# Nanobody variants against a TraR/DksA family regulator

The target was a TraR/DksA family transcriptional regulator from Rhizobacter sp.

Target sequence: MSPLTAQQTRSLELLLIEREKQLDAEIASARDATRQRNDARLGDVTDRKEGADQDVTEEVAEAETGRDITELNAVQAARLRLGAGLYGRCLDCAEPIAYARLQAQPAASRCARCQTGHEEKLGQQR

Starting nanobody, numbered sequentially along the chain: QVQLQESGGGLVQPGGSLRLSCAASGTIVGLIPTGWYRQAPGKERELVASIFKNGATYYAESVEGRFTISRDNVKNTLYLQMNSLKPEDTAMYYCRDFENQSWGQGTQVTVSS

All structures and binding outcomes here were predicted by computation, and none was measured.

## Phe98 to Glu

Changing Phe98 to Glu in CDR3 had a strongly favorable effect on predicted binding. The phenylalanine had rested against the target's Leu86 and Leu91. Glutamate gave up Leu86, kept Leu91 and formed a salt bridge with target Arg81. A side chain with a nonpolar stem and an acidic tip probably suited this spot, where a leucine lay near a positive charge. This variant became the incumbent, the best design so far and the basis for further changes.

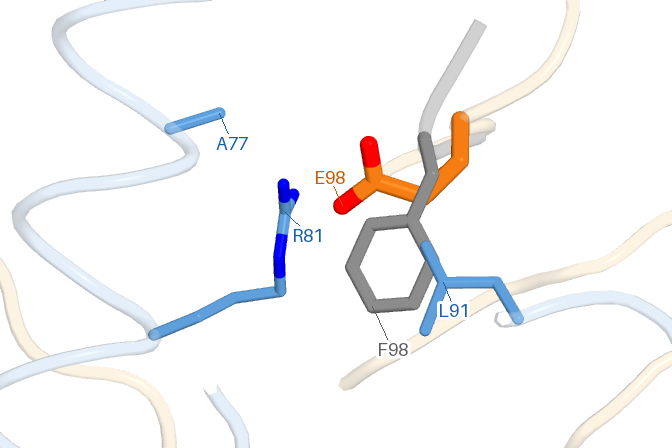
Phe98 to Glu near target Ala77, Arg81 and Leu91, with the old binder laid onto the new pose, the old side chain gray, the new one orange and target residues blue. Throughout, dashed lines are the polar contacts of just the one model drawn; a bond that most other predictions lack is treated as absent in the text.

## Ile28 to Lys and Gln101 to Met

With Ile28 to Lys in CDR1 and Gln101 to Met in CDR3, predicted recognition of the target improved over the incumbent. Neither residue at position 28 made a lasting contact. Gln101 had only grazed the target's helical Thr70, Asn73 and Ala74, whereas the flexible, nonpolar methionine settled against Asn73 and Ala74, although binder Glu98 lost its salt bridge. The new packing was a plausible source of the gain, but the changes were never separated. Both were carried forward.

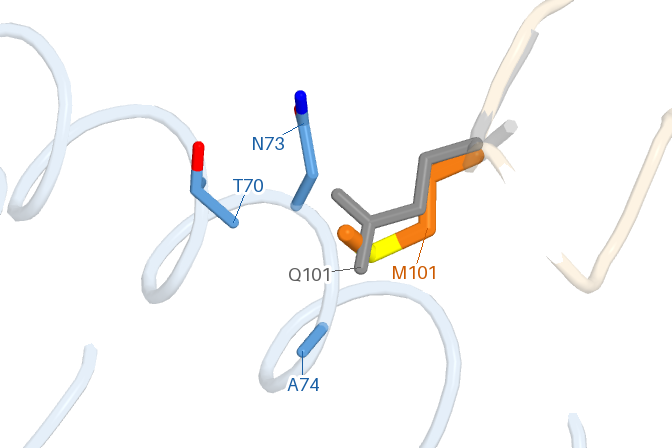
Gln101 to Met, with target Thr70, Asn73 and Ala74.

## Pro33 to Met

Bearing Pro33 to Met in CDR1, the binder was predicted to bind less strongly. Proline had lain against target Leu91, and methionine found no steady partner. The Glu98 salt bridge returned, and binder Arg96 and the Met101 backbone gained hydrogen bonds to target Asn73, yet these did not compensate. Proline's ring restricts the backbone, so it may have been shaping the loop. The incumbent stayed.

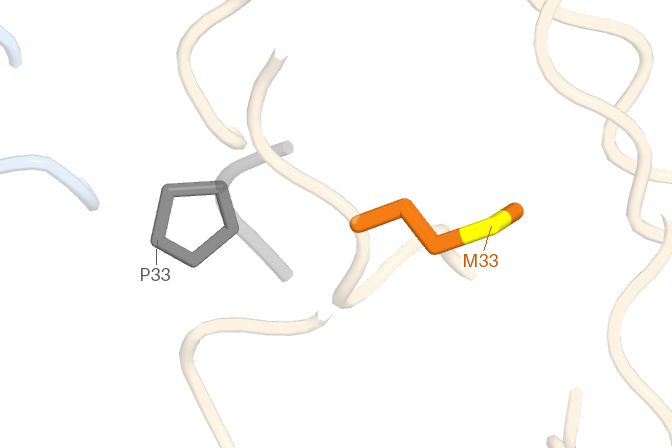
Pro33 to Met, with the old binder laid onto the new pose and no target residue close enough to draw.

## Glu98 to Gly

The computed consequence of Glu98 to Gly was a large loss in complex formation. Glutamate had packed against target Leu91, while glycine hardly reached Leu91 or Arg81. Binder Met101 also left target Ala74, though Glu99 gained a hydrogen bond to target Ser109. Removing the side chain presumably cost both packing and a charge complementary to Arg81, and may have loosened CDR3. Glu98 was retained.

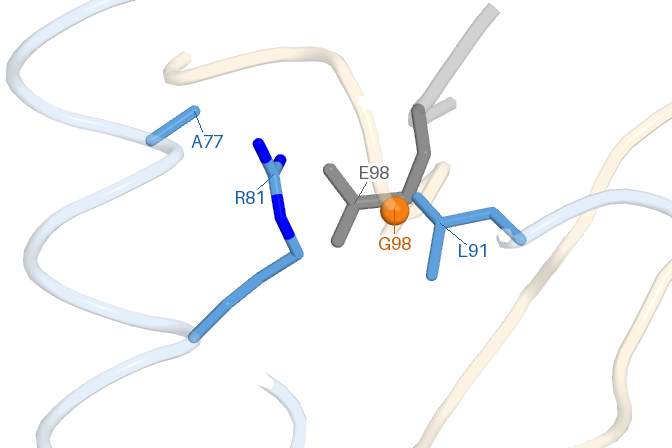
Glu98 to Gly, with target Ala77, Arg81 and Leu91.

## Phe52 to Leu

Changing Phe52 to Leu in CDR2 did essentially nothing to predicted binding. The ring had spread across the target loop, touching Leu86, Arg89, Cys90, Leu91 and Ala94. Leucine held only Leu91 and Ala94, which suggested that nonpolar packing at those residues was enough in this setting. With nothing gained, the incumbent kept Phe52.

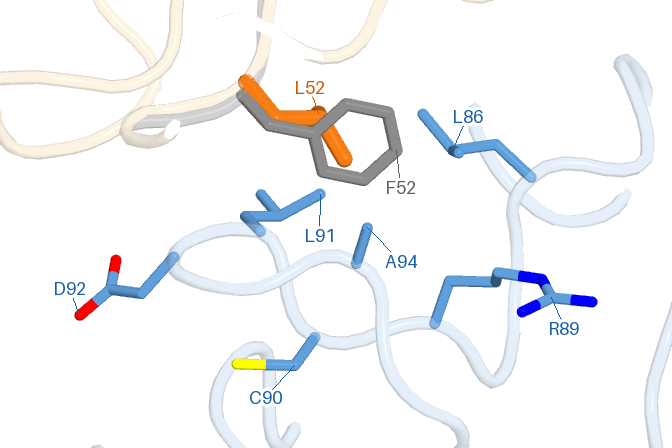
Phe52 to Leu, with target Leu86, Arg89, Cys90, Leu91, Asp92 and Ala94.

## Ser50 to Lys

Ser50 to Lys in CDR2 was strongly unfavorable for predicted binding. Serine had just brushed target Leu86, whereas lysine pressed against both Leu86 and Leu91. The added contact probably came at the price of putting a positive charge among leucines, on a surface that also carried target Arg81. The change was discarded.

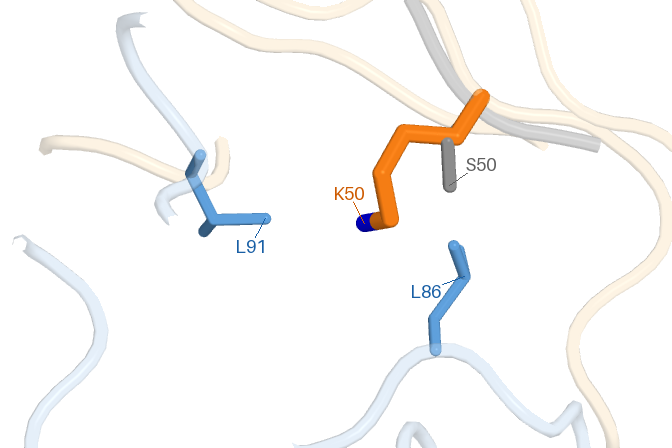
Ser50 to Lys, with target Leu86 and Leu91.

## Pro33 to Gly and Phe52 to Leu

In the variant combining Pro33 to Gly with Phe52 to Leu, modelled recognition was far poorer than in the incumbent. Both original residues had touched target Leu91, but the variant could not be placed on the target with confidence, so there were no new contacts to interpret. Since Leu52 alone had been tolerated, suspicion fell on the flexible glycine, either by itself or together with the leucine. Neither change was kept.

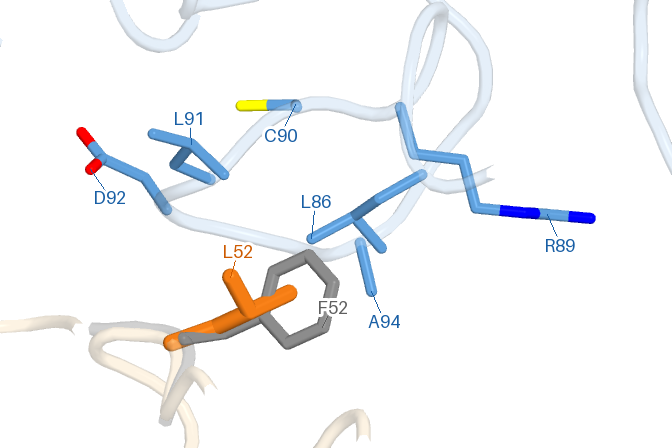
Phe52 to Leu in the double variant, with target Leu86, Arg89, Cys90, Leu91, Asp92 and Ala94.

## Tyr58 to Glu

Carrying Tyr58 to Glu in CDR2, the binder was expected to bind more strongly. Tyrosine had packed against target Ala84 and Leu86 and hydrogen-bonded to the Ala84 backbone. Glutamate kept only Leu86 but added a salt bridge to target Arg89. Meanwhile binder Leu47 came against target Arg81, and Phe52 lost Leu86. As at position 98, an acid seemed to suit a leucine with an arginine nearby better than an aromatic ring did. This became the new incumbent.

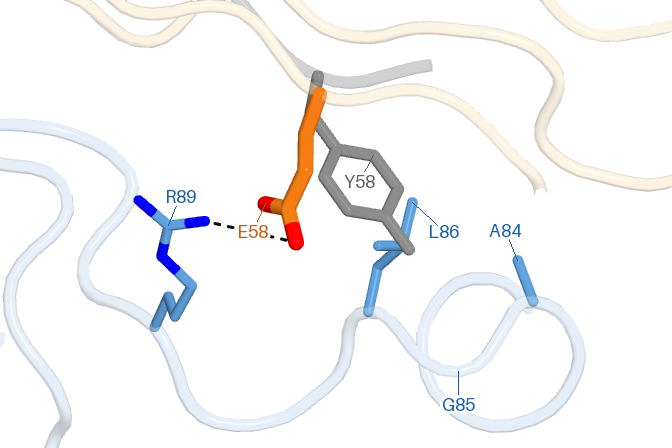
Tyr58 to Glu, with target Ala84, Gly85, Leu86 and Arg89.

## Pro33 to Leu

For Pro33 to Leu, the predicted result was a large loss in complex formation. Like methionine, leucine failed to hold proline's contact with target Leu91. The same hydrogen bonds to target Asn73 appeared, and binder Glu99 moved away from the like charge of target Asp92, again without rescuing the variant. Hydrophobicity alone apparently could not replace proline, which was retained.

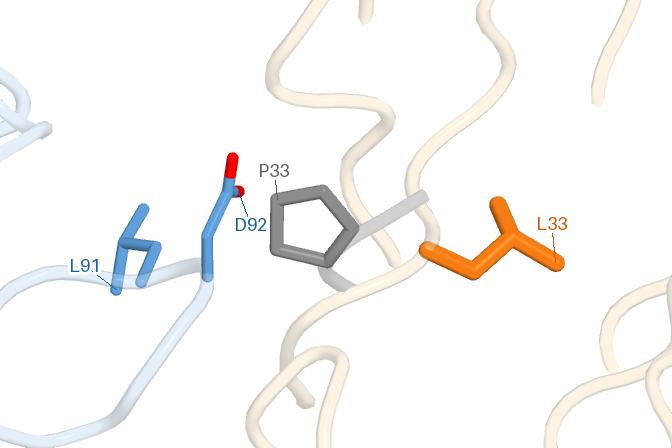
Pro33 to Leu, with target Leu91 and Asp92.

## Ile32 to Pro and Pro33 to Leu

Making Ile32 to Pro and Pro33 to Leu together in CDR1 sharply reduced predicted binding. Position 32 had no stable contact before or after, and this time Leu33 did pack against target Leu91, so the contacts did not explain the loss. Moving the proline one place earlier failed to rescue Leu33, consistent with a need for the original backbone shape. The incumbent stood.

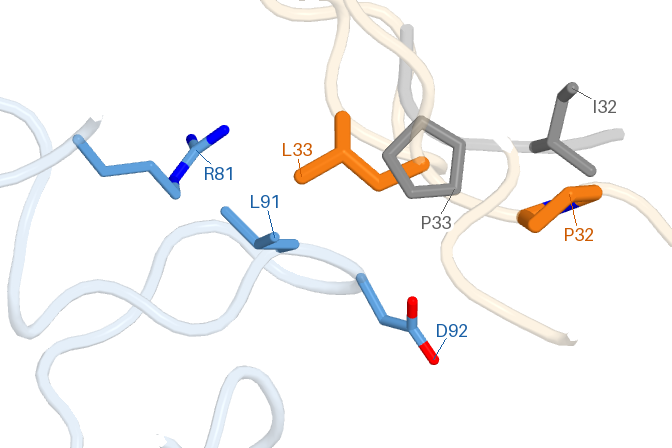
Ile32 to Pro and Pro33 to Leu, with target Arg81, Leu91 and Asp92.

## Val29 to Leu

Val29 to Leu in CDR1 was about neutral for predicted binding. Neither side chain engaged the target consistently, so a slightly larger nonpolar residue presumably had little to gain or disturb. Val29 stayed.

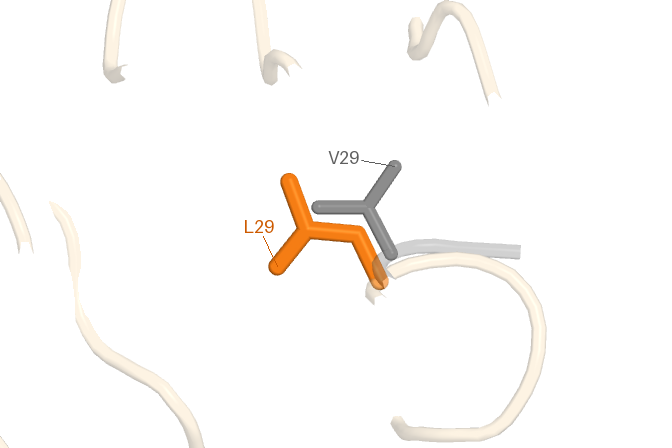
Val29 to Leu, with no target residue close enough to draw.

## Phe52 to Ile

In the Phe52 to Ile variant, computed recognition was poorer than in the incumbent. Isoleucine kept target Leu91 and Ala94 and touched Asp92, but lost Arg89 and Cys90. Leucine had shed those contacts without penalty, so isoleucine's branch next to the backbone may have been the difficulty, though the two were tested on different incumbents. Phe52 was kept.

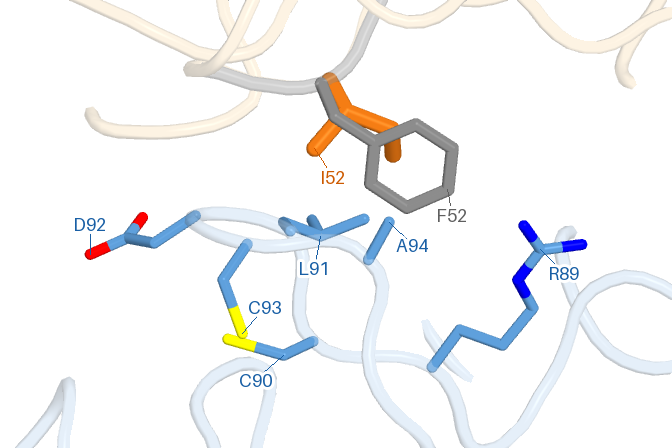
Phe52 to Ile, with target Arg89, Cys90, Leu91, Asp92, Cys93 and Ala94.

## Arg96 to Leu

With Arg96 to Leu in CDR3, the binder was predicted to hold the target less strongly. Arginine had lightly touched target Asn73 and Ala77, and leucine made no persistent contact. Such faint contacts explained little, although arginine's reach or polar tip may have helped beside this helix. The change was dropped.

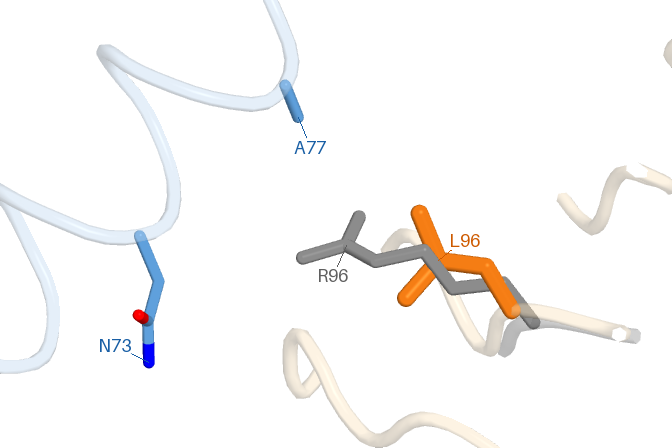
Arg96 to Leu, with target Asn73 and Ala77.

## Glu98 to Phe

Reverting Glu98 to Phe brought a large predicted loss in complex formation. In this incumbent, glutamate had again been salt-bridged to target Arg81. Phenylalanine replaced that with a backbone hydrogen bond, kept target Leu91 and regained Leu86, and the pose shifted. Binder Lys53 gained a salt bridge to target Asp92, but binder Tyr37, Leu47 and Glu58 lost their packing on target Leu80, Arg81 and Leu86, respectively. This supported the inference that the acid helped seat the whole binder, and Glu98 remained.

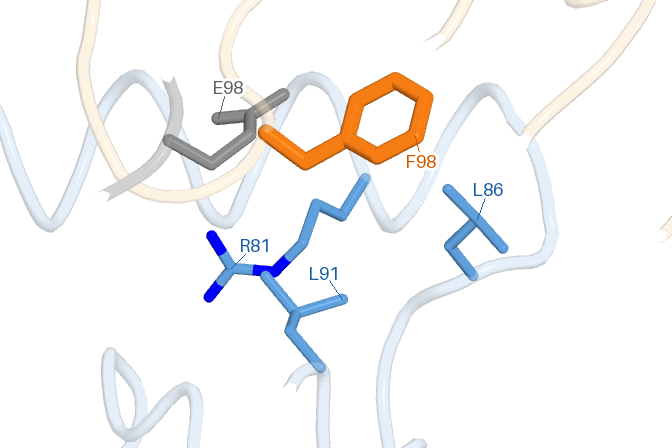
Glu98 to Phe, with target Arg81, Leu86 and Leu91.

## Phe52 to Val and Arg96 to Trp

Combining Phe52 to Val with Arg96 to Trp greatly reduced modelled binding. Valine kept only target Leu91 from the ring's footprint, while tryptophan packed against target Asn73, Ala74 and Ala77, more extensively than arginine had. Valine branches as isoleucine does, and losing Arg96 had already proved costly, so either change could have been responsible. Neither was carried forward.

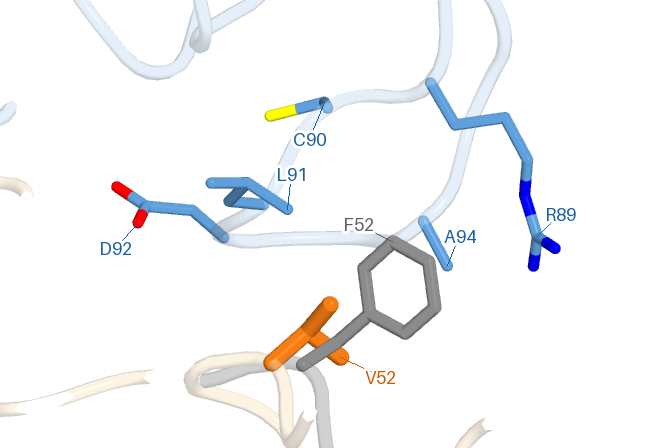
Phe52 to Val in the double variant, with target Arg89, Cys90, Leu91, Asp92 and Ala94.

## Ile32 to Pro

On its own, Ile32 to Pro was strongly unfavorable for predicted binding. Neither residue held a contact with the target, but the pose moved. Binder Tyr37 and Leu47 came off target Leu80 and Arg81, despite new packing by binder Asn54, Glu98 and Met101. Proline lacks a backbone NH and may have distorted CDR1, disturbing the interface indirectly. The incumbent was unchanged.

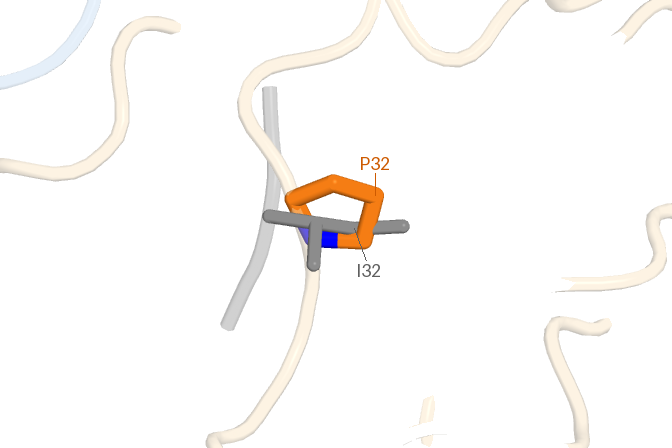
Ile32 to Pro, with no target residue close enough to draw.

## The overall best design

The best design carried Ile28 to Lys, Tyr58 to Glu, Phe98 to Glu and Gln101 to Met. It was predicted to bind far better than the starting nanobody, with a confidently modelled interface.

Final sequence: QVQLQESGGGLVQPGGSLRLSCAASGTKVGLIPTGWYRQAPGKERELVASIFKNGATEYAESVEGRFTISRDNVKNTLYLQMNSLKPEDTAMYYCRDEENMSWGQGTQVTVSS

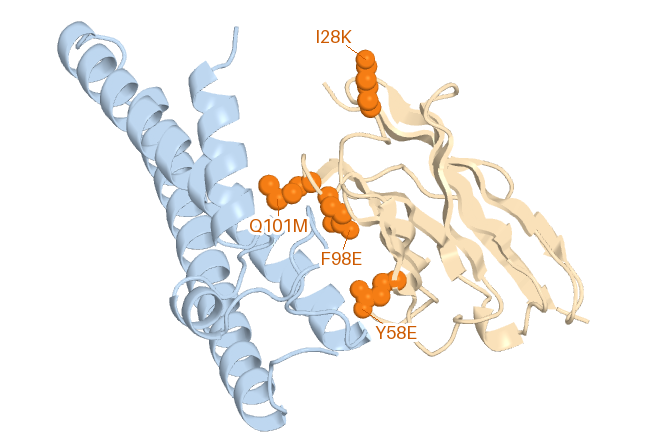
The whole final complex, with the target pale blue, the binder pale orange and side chains that differ from the start as orange spheres.

## What the predictions favored

The predictions favored a binder that covered the target's Leu86 and Leu91 while offering acids to the neighboring arginines. Binder Glu98, the clearest preference, paired with target Arg81, and Glu58 with Arg89. Binder Glu99 paired with target Arg110, although it also sat near the like charge of Asp92.

Along the target loop, the favored residues were proline at binder position 33 and phenylalanine at 52, where leucine was also tolerated. The backbones of binder Lys53 and Asn54 hydrogen-bonded to those of target Leu91 and Asp92. On the helical side, binder Met101 covered target Thr70, Asn73 and Ala74, while framework Tyr37 and Trp103 packed on Leu80 and Leu47 on Arg81, Ala84 and Leu86. Of these binder positions, only 33, 52 and 101 were varied. Small, polar Ser50, which hydrogen-bonded to target Arg81, was preferred to lysine, and Arg96 to leucine.

The predictions argued against replacing binder Pro33, putting proline at 32, using isoleucine at 52, or giving up the acid at 98. Extra contact alone was a poor guide, since Lys50 and Phe98 both added packing yet were predicted to bind much more weakly.